The target is a cyclic nucleotide-binding domain-containing protein from Flavobacteriaceae, possibly just one domain of it. The site lies mostly on strands, with a helix and loops at its edges, and the binder was a 117-residue nanobody. Every structure and every effect on binding described here is a computational prediction, not a measurement.

Target sequence: MIDAEILLRYNGFIREFNKSDVIVVQGEEAKYYHQIVEGKVKMSNLNDEGKEFIQGIFSDGESFGEPPLFIGINYPTSAIALTHSSIILIAKEDFFRLLKKEKECCYELLQFLCYRLYYKSIMAPKISCNDSEKRVLTLLGFVKNRQRGKGELRIELTRQQIADMTGLRVETVIRAIKELEKKHLLRIERGKLFI

Starting nanobody: QVQLQESGGGLVQPGGSLRLSCAASGFVSSILYYRWYRQAPGEEREFVAFIAVNDDATNYADSVKGRFTISRDNGKNTLYLQMNSLKPEDTAVYFCVARTIKGTTSWGQGTQVTVSS

Predicted complex (target, then binder):
């Protein structure tokens, strides 16, 4: 995403968050752009019944919290550290100054946001689909496609995280995974998923 | 590249204090932040403390909050970990770690801290 050197030049600063720390609270005023130096962060919200839906899980080099800054709204989701995470923050006004002066950074951010829209476009038809195996396989395929390496990928998402990202109950995800293994579309070894 | 060398480990009684040092050399201007990690025999490495280079903001593992303090001497490129009120559970090899602006991570070789009665 944006080089850390550029973010620091525009008054960015680094903060560390422990596992389970809340970085952004749903409903609070949007004040910062966030970029992960290292770690994992989930973006999620609760529905009216208190059930969590995971909008995404982000890792090294990925950003969050910037769309509300452009639109002028409060944060629509919470951000929670899944691991110890080091994150660069930059205040809204400094972030907009950066984007005006660093045109390549603005273009890179646009491409990233377009990729998020693409993900939503792929997942939206699957969420309305009755085929749980299709939802799970599509999500895992998207996770693998973001990896640069070749060969088999160990999926680091838990069954519950997959459920929260697909809108399925965890029991349904477990069954779907077993059926996909029977079809040789993934491999399970000591509870760990490989695709 | 950045090189790190820890020192100051040793044997100490419960309730005692010890100060670890980590000398950074090489391309130190590229360092974004430092961490201390520790590893007890047969266990995975555990996060202990963090300090950001740009403004000295800190973070600590819950197990050491209020007992340990991370700090830096910018003029000597030296990182410190002051360990007070030591417990037997603090026995471990302690590692100094630096993350650079280019995304590389450098580890020291570690220094042994032993807390026993």
């Amino acid at each position: 995403m944006i080089d850390a050197e550029i973010l620091l030049r525009y008054n960015g600063f680094i903060r560390e968050f422990n596992k389970s720390d809340v970085i952004v609270v749903q409903g609070e005023e949007a004040k910062y752009y966030h970029q992960i130096v290292e770690g994992k962060v989930k973006m999620s919200n609760l529905n009216d019944e208190g059930k969590e839906f995971i909008q995404g899980i982000f890792s090294d080099g990925e950003s969050f919290g910037e769309p509300p800054l452009f639109i002028g709204i409060n944060y629509p989701t919470s951000a929670i550290a899944l691991t110890h995470s080091s994150i660069i923050l930059i205040a809204k006004e400094d972030f907009f100054r950066l984007l005006k002066k660093e045109k390549e950074c603005c273009y890179e951010l646009l491409q990233f946001l377009c990729y998020r829209l693409y993900y939503k476009s792929i997942m939206a038809p699957k969420i309305s689909c009755n085929d749980s195996e299709k939802r799970v396989l599509t999500l895992l395929g998207f996770v693998k496609n973001r990896q640069r390496g070749k060969g088999e990928l160990r999926i680091e998402l838990t069954r519950q995280q997959i459920a929260d990202m697909t809108g399925l109950r965890v029991e349904t995800v477990i069954r779907a995974i077993k059926e996909l293994e029977k079809k040789h579309l993934l491999r399970i070894e000591r509870g760990k998923l490989f695709i | 590249q950045v090189q790190l060398q820890e020192s100051g480990g040793g044997l100490v009684q419960p309730g005692g204090s010890l100060r670890l040092s980590c000398a950074a050399s090489g391309f130190v201007s590229s360092i974004l932040y430092y961490r201390w990690y520790r590893q007890a025999p047969g266990e995975e490495r555990e996060f202990v403390a963090f300090i950001a280079v740009n403004d000295d903001a800190t973070n600590y593992a819950d197990s050491v909050k209020g007992r340990f303090t991370i700090s830096r001497d910018n003029g000597k490129n030296t990182l410190y970990l002051q360990m007070n009120s030591l417990k037997p559970e603090d026995t471990a090899v302690y590692f100094c770690v630096a993350r650079t602006i280019k995304g590389t991570t450098s580890w020291g070789q570690g220094t042994q801290v032993t807390v026993s009665s």

Numbering is sequential along each chain, with no antibody scheme applied. Each design was made from the best one so far, the incumbent, and compared with it.

The first mutation was N54I in CDR2, where the asparagine only grazed the target's G12, F13 and I14. The prediction was that, should the binder carry N54I, its affinity would fall. The isoleucine merely brushed the target's L8 and G12, so it probably gave up a polar group without finding useful hydrophobic contact.

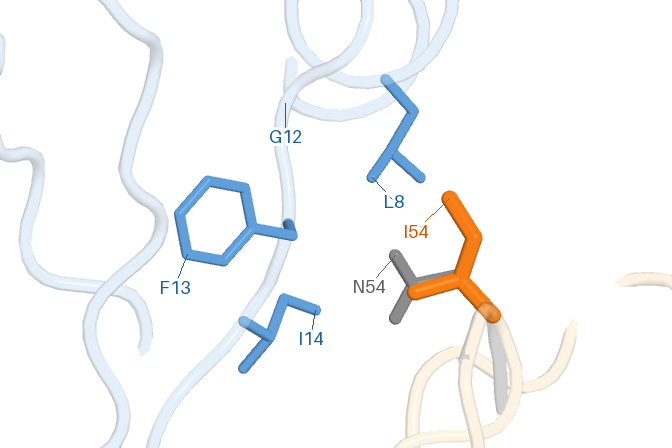
N54I near the target's L8, G12, F13 and I14, with the old side chain gray, the new one orange and target residues blue. Only one of the repeated predictions is pictured each time, with dashes for its possible hydrogen bonds; the text goes by what most predictions agree on, which may be fewer bonds.

L32E changed a CDR1 leucine that rested against the target's I14. With it, the binder appeared in the model to bind far less tightly. No reliable bound pose emerged, plausibly because burying a carboxylate against a hydrocarbon side chain is costly.

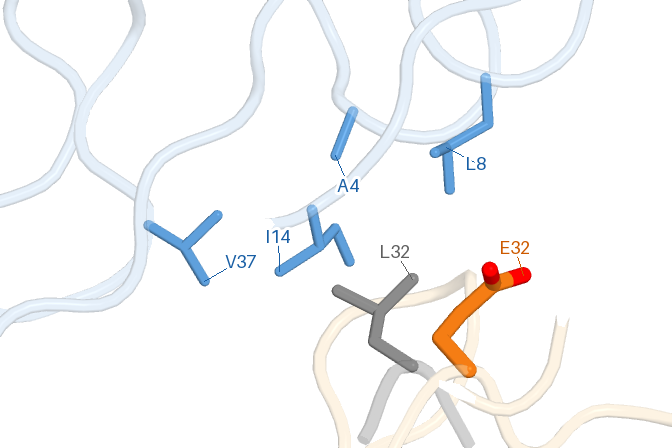
L32E beside the target's A4, L8, I14 and V37.

D55S replaced the CDR2 aspartate that formed a salt bridge with the target's R15. With D55S in place, predicted binding fell sharply. The complex could not be modelled with confidence, which suggests that a short, neutral hydroxyl was no substitute for the charge pair.

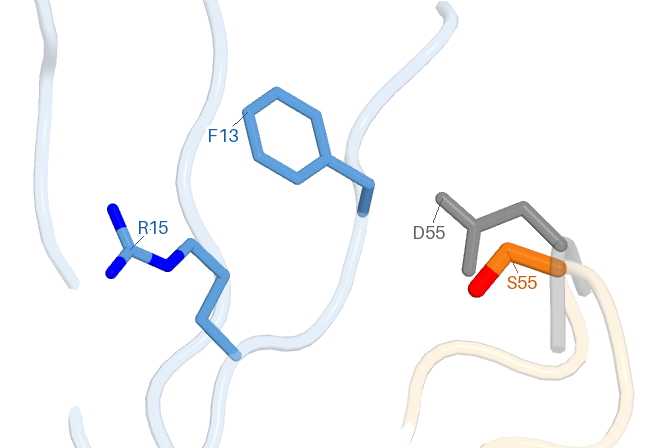
D55S with the target's F13 and R15.

Y33F removed the hydroxyl from a CDR1 tyrosine that lay against the target's I14, V37 and S86 and hydrogen-bonded to E38 and S86. Affinity was expected to hold about steady, and the incumbent stayed. The ring still met I14 and S86, although the hydrogen bonds and V37 contact went, as did the packing of the binder's R99 on the target's E38. The hydroxyl seemed dispensable.

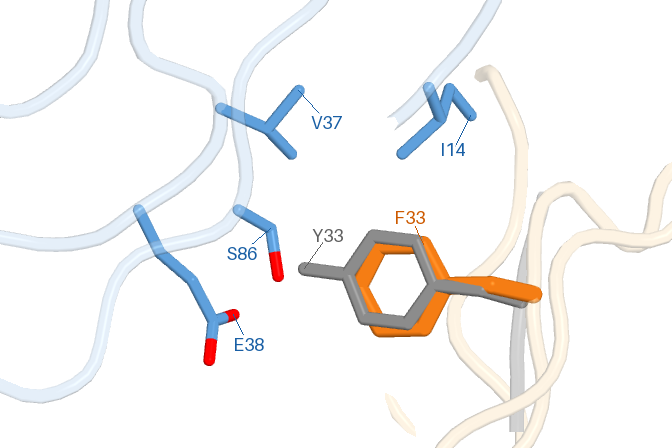
Y33F among the target's I14, V37, E38 and S86.

Y33T swapped that same tyrosine, with its packing and hydrogen bonds, for a small branched residue. The binder then appeared, by prediction, to bind much less tightly, and it had no dependable pose. Since phenylalanine was tolerated, the ring's bulk was probably what mattered.

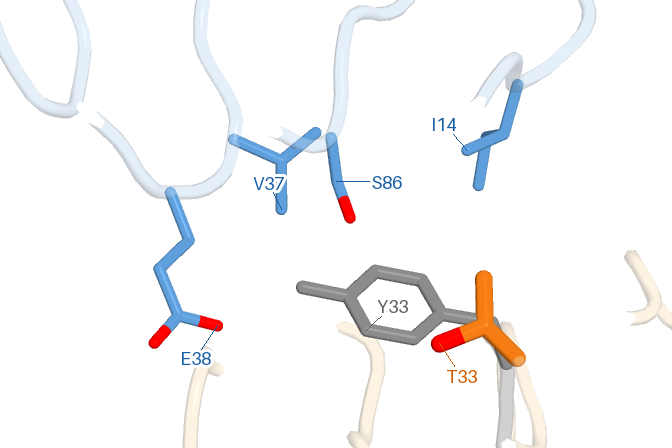
Y33T among the target's I14, V37, E38 and S86.

R99F altered a CDR3 arginine that packed against the target's V37 and E38, hydrogen-bonded to the V37 backbone and formed a salt bridge with E38. With R99F in place, computed binding fell. The phenylalanine hardly reached E38, and the binder's Y33 lost its hydrogen bond to that residue too. A nonpolar ring presumably had little to offer the carboxylate.

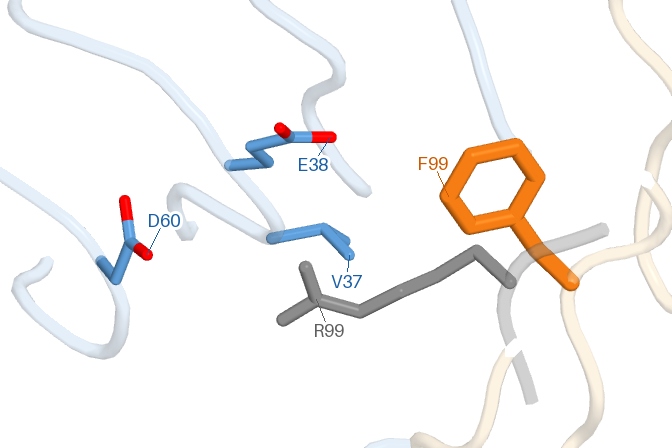
R99F with the target's V37, E38 and D60.

F50H changed a CDR2 phenylalanine lying across the target's I14 and E16. Should the binder carry it, the calculation said, affinity would drop steeply. No convincing pose was found. Histidine is aromatic but smaller and more polar, so it likely made a poor cover for I14.

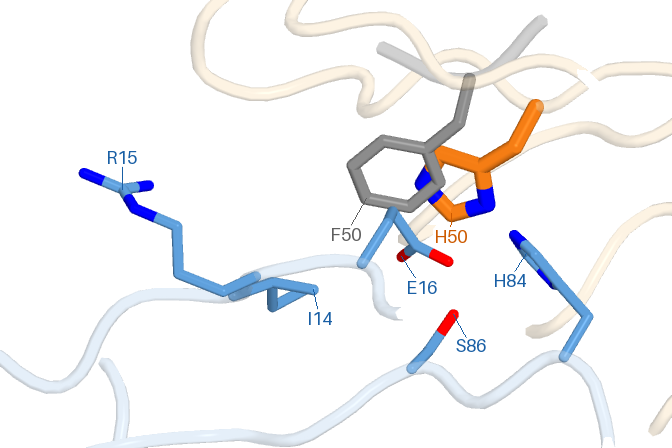
F50H near the target's I14, R15, E16, H84 and S86.

F50R put a positive charge in place of the same ring over the target's I14 and E16. The modelled binder appeared to bind far less tightly and had no trustworthy pose. Any attraction to E16 apparently could not make up for the lost hydrophobic surface, and the target's nearby R15 may have opposed the charge.

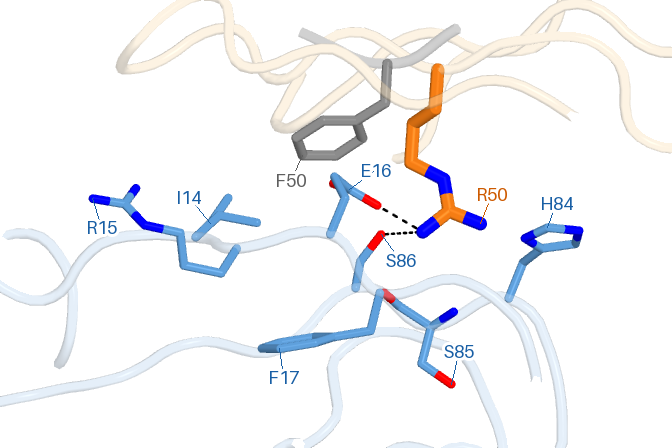
F50R near the target's I14 to F17 and H84 to S86.

I101V shortened a CDR3 isoleucine that leaned on A4 and E5 in the target's helix. With I101V in place, predicted binding stayed about level, and the mutation was not kept. Valine retained E5 and let go of A4, suggesting that the A4 contact contributed little.

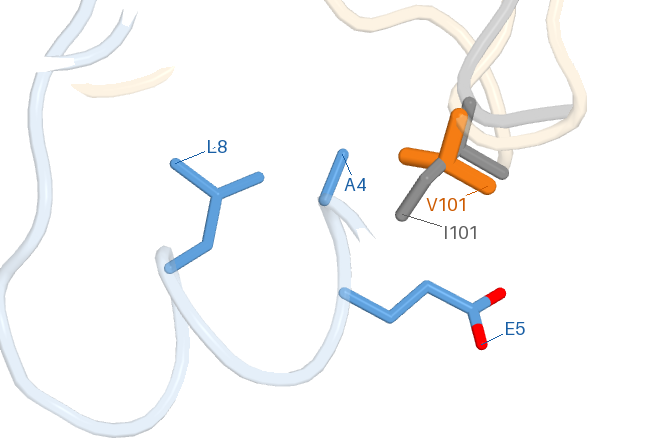
I101V beside the target's A4, E5 and L8.

N54Q lengthened the asparagine that skimmed the target's G12, F13 and I14. Affinity was predicted to rise, and this design became the incumbent. The glutamine hydrogen-bonded to the backbone of G12 and settled against F13. Its extra methylene probably brought the amide within reach, allowing a bond that isoleucine's side chain could not make.

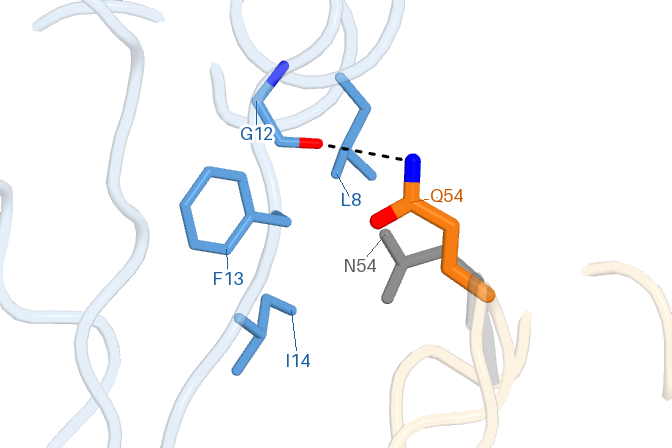
N54Q near the target's L8, G12, F13 and I14.

F50N, made on the Q54 background, replaced the ring covering the target's I14 and E16 with a small amide. With it, the binder appeared to bind much less tightly in the prediction. It could not be placed reliably, which fit the idea that this position needed a large nonpolar face.

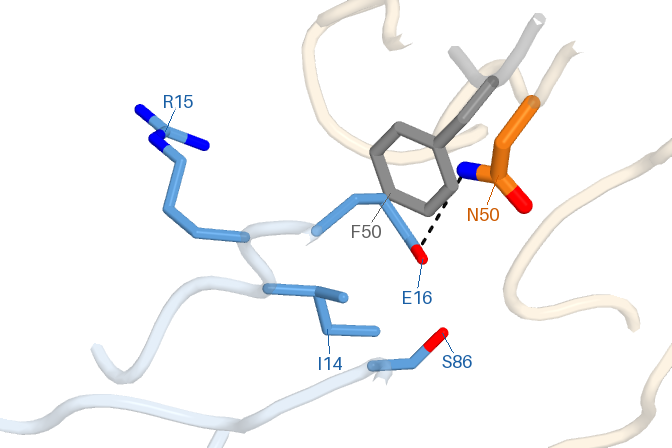
F50N with the target's I14, R15, E16 and S86.

T105S trimmed a CDR3 threonine that had no consistent contact with the target. With T105S in place, computed binding stayed roughly level, so the incumbent remained. Serine made no steady contact either, probably being too short. The binder's R35 lost a contact with the target's H84, at no evident cost.

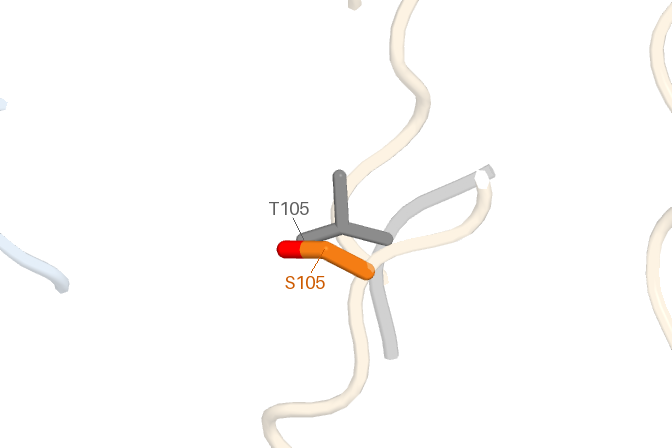
T105S, with no target residue close enough to be drawn.

T105N gave the same unengaged position an amide. Should the binder carry T105N, its affinity was expected to rise, and the design took over as incumbent, now with both Q54 and N105. The asparagine hydrogen-bonded to the target's E38, while the binder's F50 gained contact with the target's R15. The amide likely reached a carboxylate that threonine and serine could not.

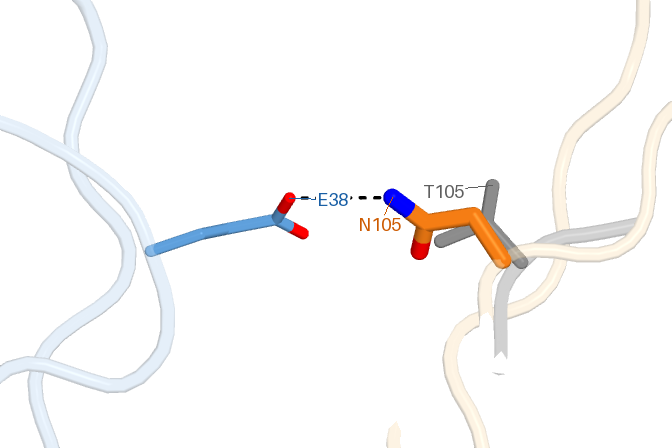
T105N with the target's E38.

V28T added polarity at a CDR1 valine that had no lasting contact with the target. The modelled binder appeared to bind about as tightly, and the mutation was not carried forward. Threonine also stayed clear of the target, so the position probably lay outside the interface.

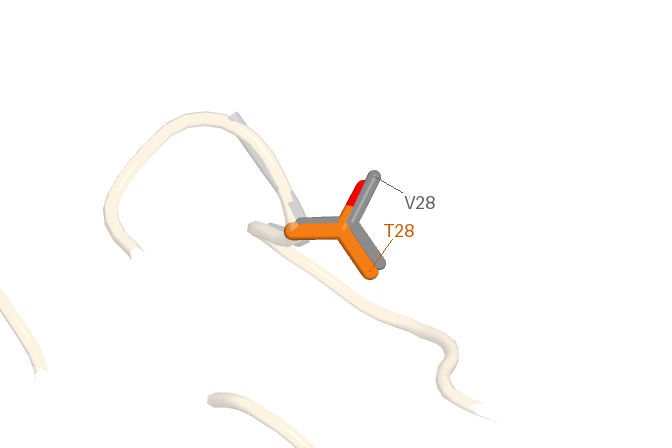
V28T, with no target residue near enough to be shown.

F50N was then tried on the Q54 and N105 background, where the phenylalanine lay against the target's I14, R15 and E16. With F50N in place, predicted binding fell steeply, again without a credible pose. The added hydrogen bond at the binder's N105 evidently could not compensate for losing the ring.

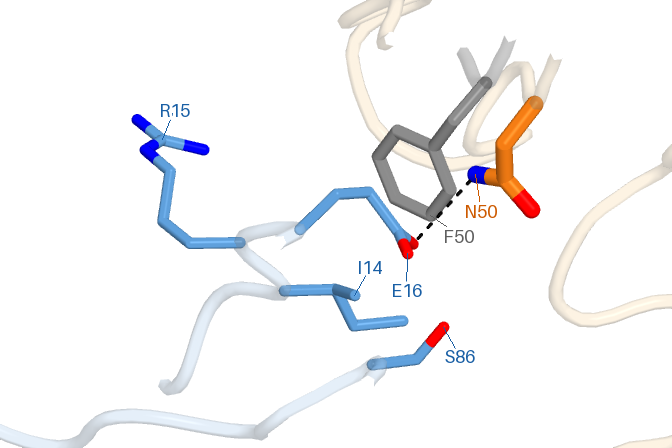
F50N on the N105 background, with the target's I14, R15, E16 and S86.

R35N replaced a CDR1 arginine that formed salt bridges with the target's E16 and E38, packed against E38 and hydrogen-bonded to S86. Affinity was predicted to fall a long way. The asparagine managed only a hydrogen bond to E16. The binder's Y37 gained one to the target's H84, but its Y33 lost the bond to E38, and its F47 and R99 lost their packing on E16 and E38 respectively. The arginine had probably both balanced the acids and organized its neighbours.

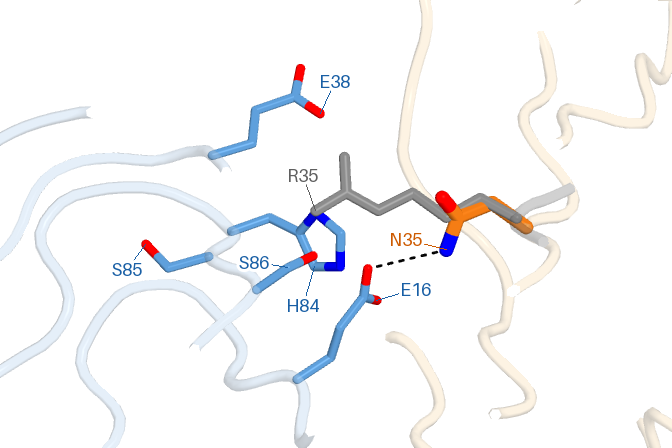
R35N among the target's E16, E38, H84, S85 and S86.

N59D made an acid of a CDR2 asparagine that sat against the target's E16 and hydrogen-bonded to N18. With N59D, the binder appeared to bind far less tightly in the model. The aspartate still touched E16 but lost the N18 bond, so the likely causes were a missing donor and repulsion between adjacent carboxylates.

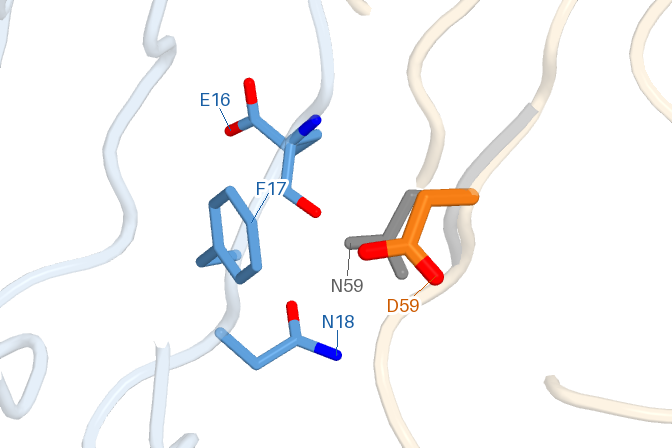
N59D beside the target's E16, F17 and N18.

The best design overall carried N54Q and T105N. It was predicted to bind better than the starting nanobody, with moderate confidence in the modelled interface.

Final nanobody: QVQLQESGGGLVQPGGSLRLSCAASGFVSSILYYRWYRQAPGEEREFVAFIAVQDDATNYADSVKGRFTISRDNGKNTLYLQMNSLKPEDTAVYFCVARTIKGTNSWGQGTQVTVSS

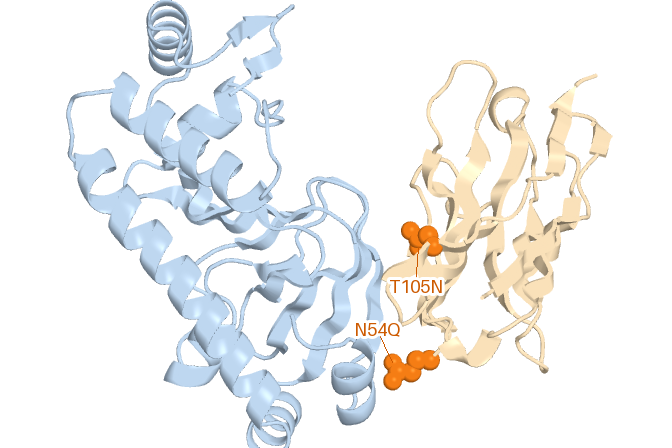
The whole final complex, with the target pale blue, the binder pale orange and the side chains at positions 54 and 105 as orange spheres.

For this target, the predictions favored a hydrophobic cover over I14, supplied by the binder's L32, F50 and an aromatic ring at 33, either tyrosine or phenylalanine. Around that patch they favored complementary charges: the binder's R35 between the target's E16 and E38, its R99 at E38, and its D55 opposite the target's R15. Neutral amides suited the edges, with the binder's Q54 reaching the target's G12 backbone, N59 reaching N18 and N105 reaching E38. Binder positions 28 and 101 tolerated the conservative swaps tried.

The changes to avoid, by the same predictions, were charged or small polar residues over the target's I14, loss of any of those salt bridges, an acid beside the target's E16, and isoleucine at binder position 54, where a longer amide did better.